Student: The target is a PIN domain-containing protein from Bacteroidota: MAKGYLIDTSAVIKYLNGTFPEKSLERLDRILDKESIVSFITEIELQVWNPPNAQDIEIYLQFIMGSTVLGIEESIIQETIRIRKNYNLKLPDALIAATAMVYKLTLVADNDKDFLRVPSLKYLNPKEV

The starting nanobody, numbered sequentially, is: EVQLVESGGGLVQPGGSLRLSCAASGFEFKGHVMSWVRQAPGKGLEWIGRITRGGRVFYNPSLKSLVTISRDNSKNTLYLQMNSLRAEDTATYYCATLSGGGEYGGMAYWGQGTTVTVSS

The two are predicted to dock like this:
Amino acid sequence: MAKGYLIDTSAVIKYLNGTFPEKSLERLDRILDKESIVSFITEIELQVWNPPNAQDIEIYLQFIMGSTVLGIEESIIQETIRIRKNYNLKLPDALIAATAMVYKLTLVADNDKDFLRVPSLKYLNPKEV
Amino acid sequence: EVQLVESGGGLVQPGGSLRLSCAASGFEFKGHVMSWVRQAPGKGLEWIGRITRGGRVFYNPSLKSLVTISRDNSKNTLYLQMNSLRAEDTATYYCATLSGGGEYGGMAYWGQGTTVTVSS
Repeated sequence: MAKGYLIDTSAVIKYLNGTFPEKSLERLDRILDKESIVSFITEIELQVWNPPNAQDIEIYLQFIMGSTVLGIEESIIQETIRIRKNYNLKLPDALIAATAMVYKLTLVADNDKDFLRVPSLKYLNPKEV
Repeated sequence: EVQLVESGGGLVQPGGSLRLSCAASGFEFKGHVMSWVRQAPGKGLEWIGRITRGGRVFYNPSLKSLVTISRDNSKNTLYLQMNSLRAEDTATYYCATLSGGGEYGGMAYWGQGTTVTVSS
């Protein structure tokens, strides 16, 4: 079984706003109660968009402060290059997928269209349970 | 219909404590994020905190040392514990929910509020 999960940006937002179905939120509660791991891409993305509720800015900062944030490494760079060349994911998604693969984490996201195209990526859509 | 009813407000002396309750009905309380906000007389709304369905809480940093948010999903009730109250904590306290509607947003429902007065 996979030993951990890397949570994609949209999944973080939907979890914090409660906009996933109840069973999806239950799955994410269990994952996040054990460990919260995100990419530096998610750290950036949560802070650059303007959420509808201004209080969300502070909530995202507190979520990030409570998370393990995985940074850029040479191995992630090389894996991102491979993913971009072979599967044409946009750079942020390729970086997130590469991070999950290098750290042997299951990526939690709800973007099947892009992430299912990456072989060997362990991928979980919270809506698919 | 969605209803949120706050209770537990009243007059309290400085340094005192109060526990506010928010009784929820008309929706699946256990599946929703819930918030507390307050409004002091003549002031704008001030966010206190948000609690996820599983009990993870995010606080306004300026209020974090004074408040604790909790929920009891079996009783459809949201709680706000306030300690070491000061005159500046005099306000009407509201509970609210962000009901899901779209991917990143939803409708907000509010209670009628309960008034807390901190005075000697």

All structures and changes in binding here are predictions rather than measurements.

What does p.Arg53Thr do in the binder's CDR2?

Tutor: It is predicted to bind better and becomes the reference, the best design so far. Threonine gives up arginine's salt bridges to target Glu26 and Asp29 but still rests against Leu25. The backbone of binder Gly54 gains a hydrogen bond to target Asp29, so the shorter side chain may let the loop settle closer.

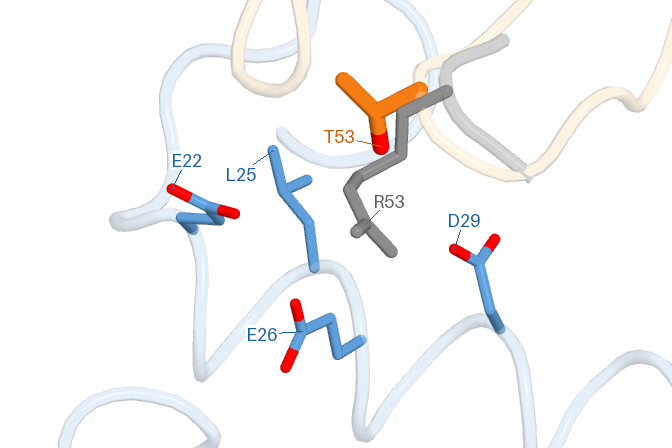
The p.Arg53Thr site, with the old side chain gray, the new one orange, and target Glu22, Leu25, Glu26 and Asp29 blue. Dashes in these pictures mark polar contacts in a single prediction; the description keeps to bonds found in a majority of the models.

Student: And p.Tyr59His, also in CDR2?

Tutor: Predicted binding is about the same, so the reference stays. Both residues hydrogen-bond to target Gln62 through their backbone, which probably makes the side chain less important.

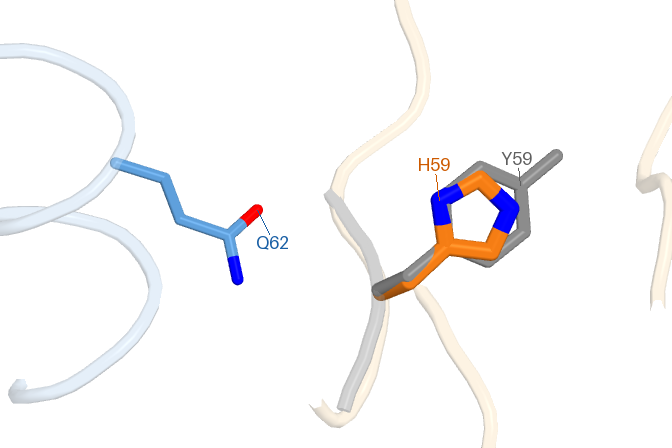
The p.Tyr59His site beside target Gln62.

Student: What about p.Lys30Arg in CDR1?

Tutor: By the model, it is about as likely to bind, and Lys30 stays. Arginine still lies against target Glu22 but lacks lysine's salt bridge, and binder Arg56 stops packing against target Leu32. Neither loss appears to matter much.

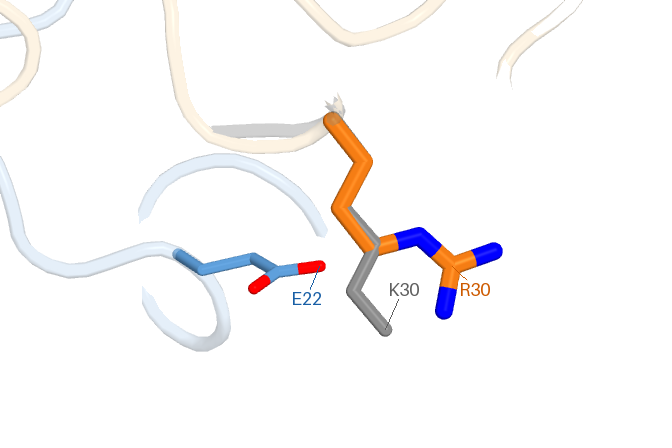
The p.Lys30Arg site with target Glu22.

Student: How does p.Thr53Tyr fare?

Tutor: It is predicted to bind far worse and is dropped. Threonine sits against target Leu25, whereas the tyrosine variant cannot be placed reliably. The rigid ring may crowd this spot, but there are no dependable contacts to confirm that.

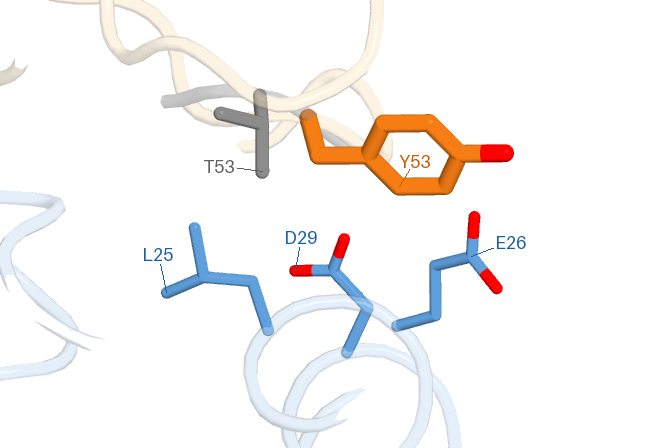
The p.Thr53Tyr site near target Leu25, Glu26 and Asp29.

Student: What happens with p.Glu103Gln in CDR3?

Tutor: Predicted binding hardly changes, and Glu103 remains. Glutamate forms a salt bridge with target Lys14 and a backbone hydrogen bond to Thr19, while glutamine only grazes both. Those interactions seem to contribute little.

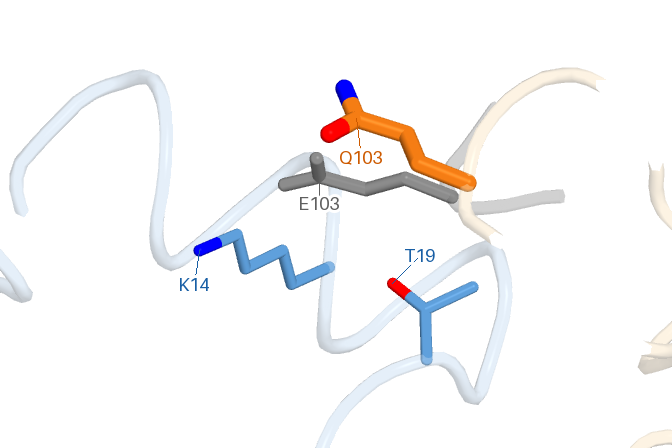
The p.Glu103Gln site with target Lys14 and Thr19.

Student: And the trial of p.Phe58Asn in CDR2?

Tutor: That variant is far less likely to bind, by the model, so Phe58 stays. The ring nestles against target Leu16, Ile59, Gln62 and Phe63, a largely hydrophobic patch. With asparagine, no convincing complex emerges, plausibly because a small polar amide cannot cover that surface.

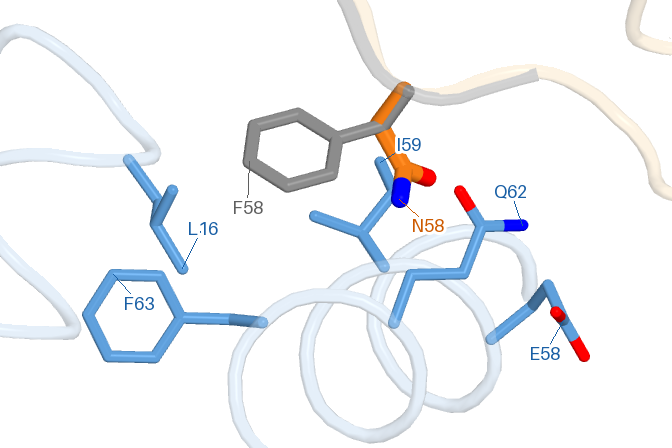
The p.Phe58Asn variant laid onto the earlier pose, with target Leu16, Glu58, Ile59, Gln62 and Phe63.

Student: What does p.Tyr104Trp do in CDR3?

Tutor: It is predicted to bind about as well as the reference, which keeps Tyr104. Either ring lies against target Ile13 and Trp49. Tryptophan loses contact with target Pro52 and adds a backbone hydrogen bond to Asn17, apparently an even exchange.

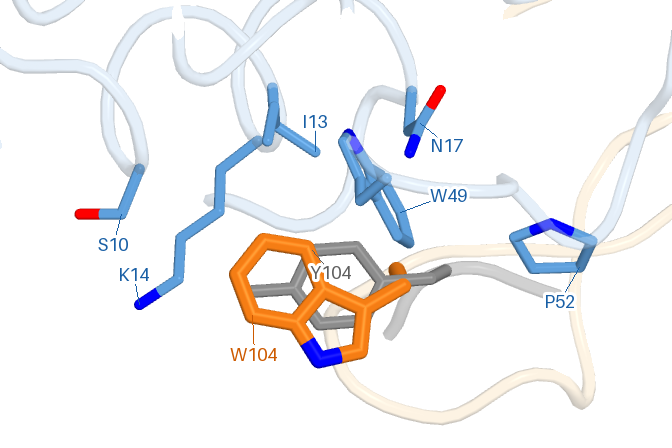
The p.Tyr104Trp site among target residues including Ile13, Asn17, Trp49 and Pro52.

Student: And p.Gly106Tyr, in the same loop?

Tutor: The model finds it more likely to bind, and it becomes the reference. Glycine only brushes target Asn53. Tyrosine reaches across to pack against target Asn17 and Asp56 and hydrogen-bonds to Asn53 and Asp56. A ring with a polar tip seems to suit this polar patch, outweighing the lost packing of binder Arg56 against target Leu32.

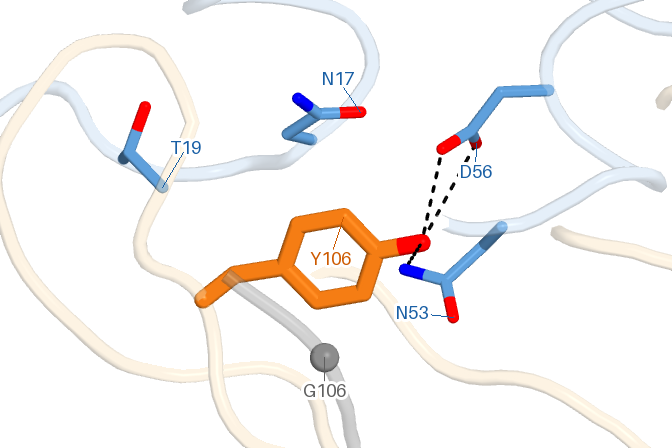
The p.Gly106Tyr site, with the old binder laid onto the new pose, near target Asn17, Thr19, Asn53 and Asp56.

Student: What comes of p.Glu28Ser in CDR1?

Tutor: This variant is predicted to bind better and takes over as the reference. Glutamate holds a negative charge close to target Glu22, which is also negative. Neutral serine hydrogen-bonds to that residue instead, so the substitution probably turns a repulsion into an attraction.

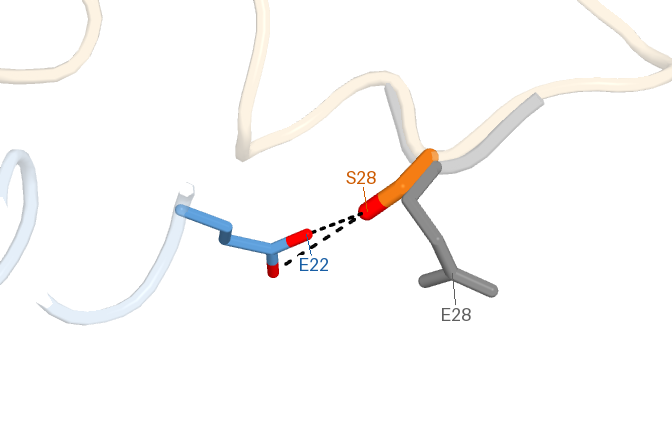
The p.Glu28Ser site beside target Glu22.

Student: How about p.Gly105Met in CDR3?

Tutor: It is predicted to bind much as before and is not kept. Like glycine, methionine scarcely reaches target Thr19, so its added length seems to find nothing to hold. Binder Glu103 gains a backbone hydrogen bond to that threonine without evident benefit.

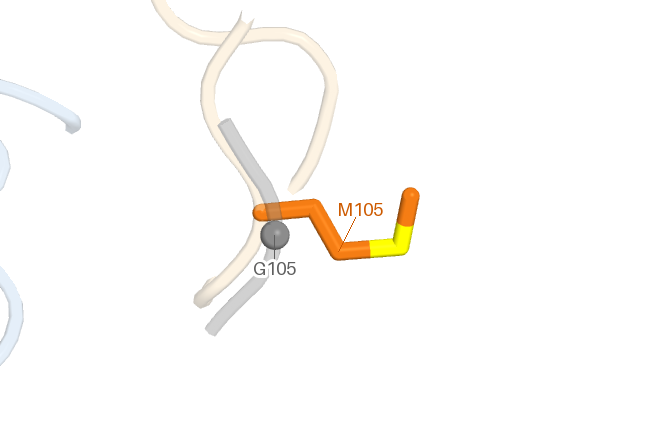
The p.Gly105Met site, with no target residue close enough to draw.

Student: What does p.Thr53Met give?

Tutor: It is far less likely to bind, by the model, and Thr53 stays. In the current reference, threonine touches target Leu25 and hydrogen-bonds to Asp29; the methionine variant has no trustworthy placement. Size alone is a poor explanation, because arginine is tolerated better than methionine or tyrosine. Perhaps a large residue is acceptable here only if its charge complements the target's nearby acids.

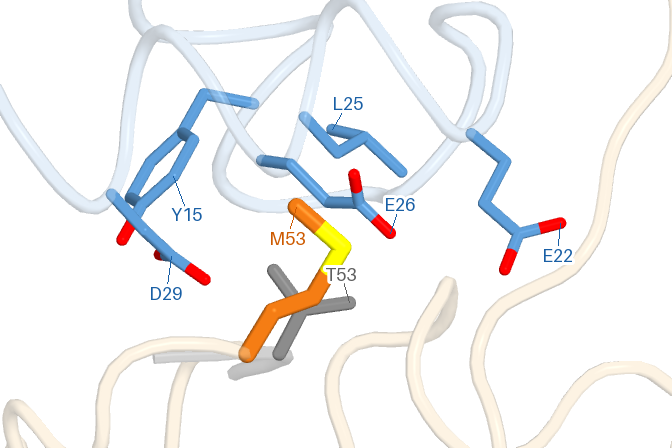
The p.Thr53Met site with target Tyr15, Glu22, Leu25, Glu26 and Asp29.

Student: And next door, p.Gly54Tyr?

Tutor: Predicted binding is much worse, so glycine is retained. Its backbone hydrogen-bonds to target Asp29, while the tyrosine variant yields no reliable pose. That close approach may require glycine's small size or its unusual backbone freedom.

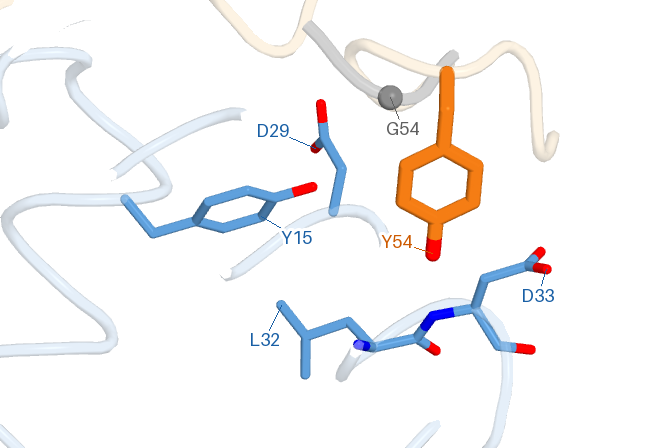
The p.Gly54Tyr site near target Tyr15, Asp29, Leu32 and Asp33.

Student: What about p.Arg50Trp in CDR2?

Tutor: It is predicted to bind far worse, and the reference stands. Arginine hydrogen-bonds to target Asn17, Gln55 and the Leu16 backbone, forms a salt bridge with Asp56 and leans on Ile59. With tryptophan the binder sits differently, the new residue meeting target Gln62 and Phe63 and hydrogen-bonding to the Gln62 backbone. A neutral ring presumably cannot sustain the network built around arginine's charged, branching tip.

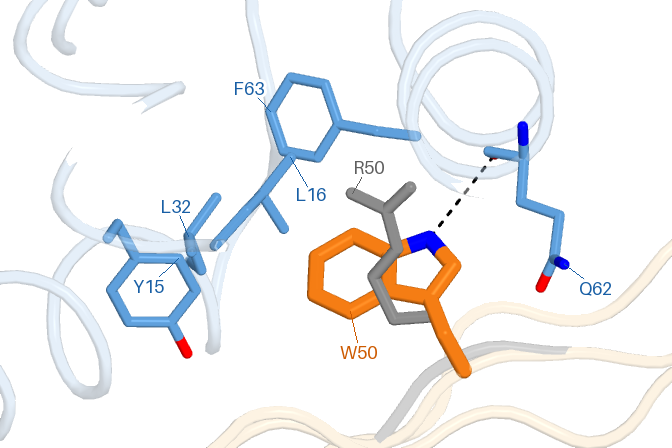
The p.Arg50Trp site, with the old binder laid onto the new pose, near target Tyr15, Leu16, Leu32, Gln62 and Phe63.

Student: How does p.Val33Gln in CDR1 turn out?

Tutor: The model makes it much less likely to bind, so Val33 stays. Valine fits against target Asn17 and Gly18; glutamine instead hydrogen-bonds to the target's Tyr15 backbone. Binder Trp47 and Arg50 lose their hydrogen bonds to target Gln55, and Arg50 also loses its bond to target Asn17. The longer side chain seems to unsettle its neighbors.

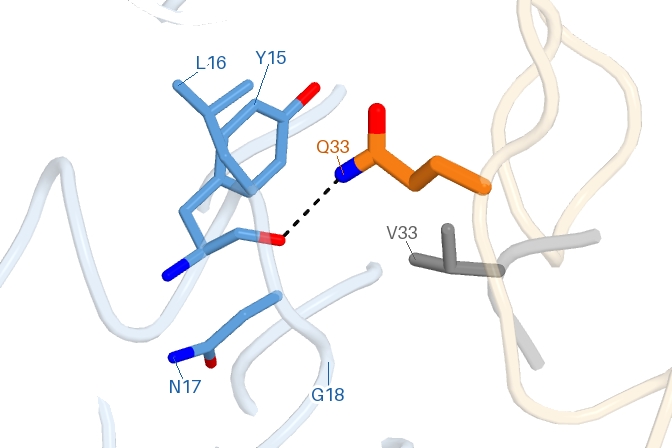
The p.Val33Gln site with target Tyr15, Leu16, Asn17 and Gly18.

Student: What does the charge reversal p.Glu103Lys do?

Tutor: It leaves predicted binding about level and is not carried forward. In this reference, glutamate only skims target Lys14 and Thr19, while lysine rests on target Ser10 and Ile13. With negative, neutral and positive residues faring alike, charge here appears unimportant.

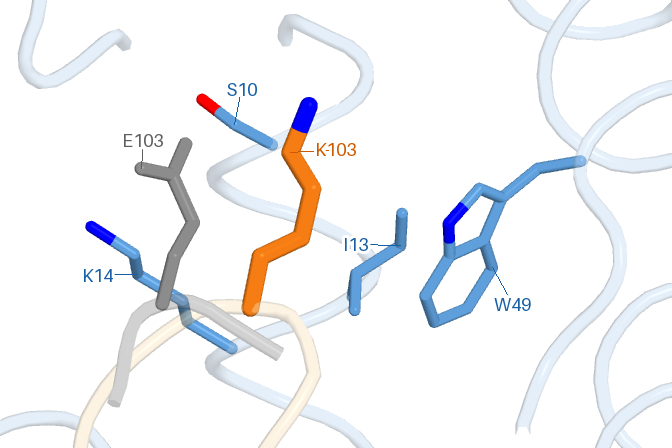
The p.Glu103Lys site near target Ser10, Ile13, Lys14 and Trp49.

Student: And p.Thr52Met in CDR2?

Tutor: It is about equally likely to bind, by the model, and Thr52 remains. Methionine keeps threonine's contact with target Tyr15 and adds Leu16. However, binder Val33 loses its packing and Tyr104 its backbone hydrogen bond with target Asn17, and binder Tyr106 loses its hydrogen bond to target Asp56. The gain and losses may cancel.

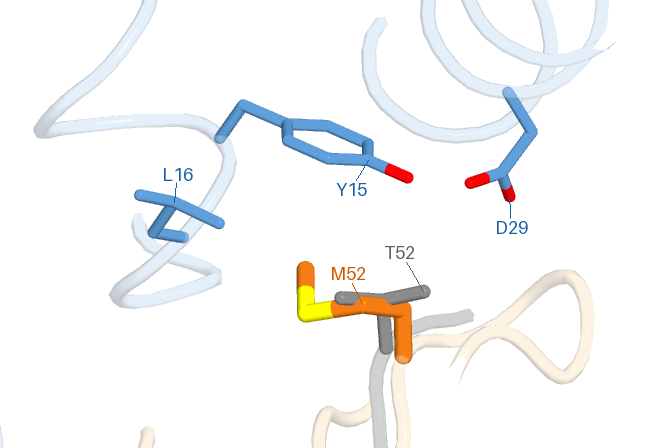
The p.Thr52Met site with target Tyr15, Leu16 and Asp29.

Student: What happens with p.Arg50Leu?

Tutor: It is predicted to bind far worse, so Arg50 is kept. Leucine touches target Ile59 and Phe63 but makes none of arginine's polar bonds, and the binder shifts. Binder Val33 moves from target Asn17 to Tyr15 and Leu16, binder Ser35 meets target Ile59, and binder Ser28 and Lys30 lose contacts with target Glu22. As with tryptophan, hydrophobic contact seems a poor replacement for the polar network.

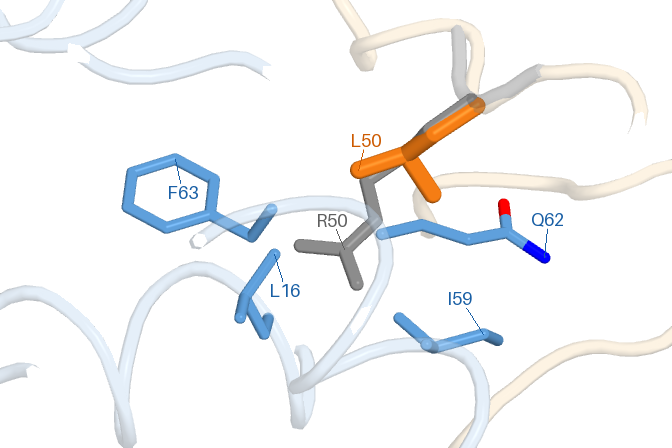
The p.Arg50Leu site, with the old binder laid onto the new pose, near target Leu16, Ile59, Gln62 and Phe63.

Student: Which design ranks highest overall?

Tutor: The one carrying p.Glu28Ser, p.Thr53 in place of Arg53, and p.Gly106Tyr. It has a confidently modelled interface and is predicted to bind far better than the start: EVQLVESGGGLVQPGGSLRLSCAASGFSFKGHVMSWVRQAPGKGLEWIGRITTGGRVFYNPSLKSLVTISRDNSKNTLYLQMNSLRAEDTATYYCATLSGGGEYGYMAYWGQGTTVTVSS

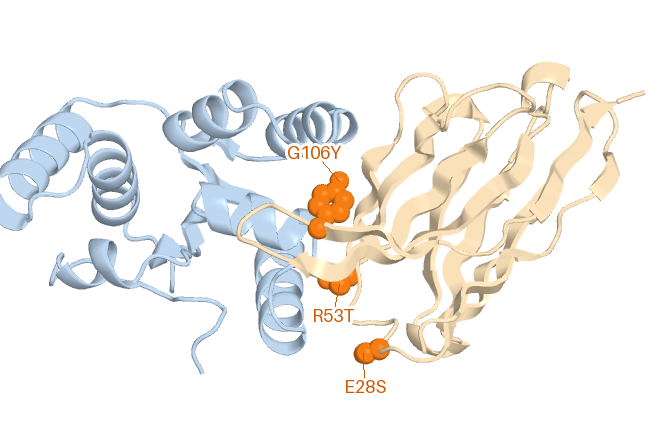
The whole final complex, with the target pale blue, the binder pale orange and the side chains that differ from the start as orange spheres.

Student: So what does this target want from a binder?

Tutor: The predictions favor an interface anchored in CDR2, with Arg50 supplying charge and hydrogen bonds around target Asn17 and Asp56, and aromatic Phe58 covering target Leu16, Ile59 and Phe63. They prefer small, polar Thr53 followed by Gly54 beside target Asp29, and compact Val33 against target Asn17 and Gly18. They also reward neutral Ser28 facing target Glu22, and Tyr106 reaching target Asn53 and Asp56.

Binder positions 30, 52, 59 and 103 to 105 tolerate the substitutions tried, though 104 is sampled only with aromatic rings. The predictions argue against an acid at 28, a longer polar side chain at 33, hydrophobic replacements at 50, bulky uncharged residues at 53 or 54, and a small polar residue at 58.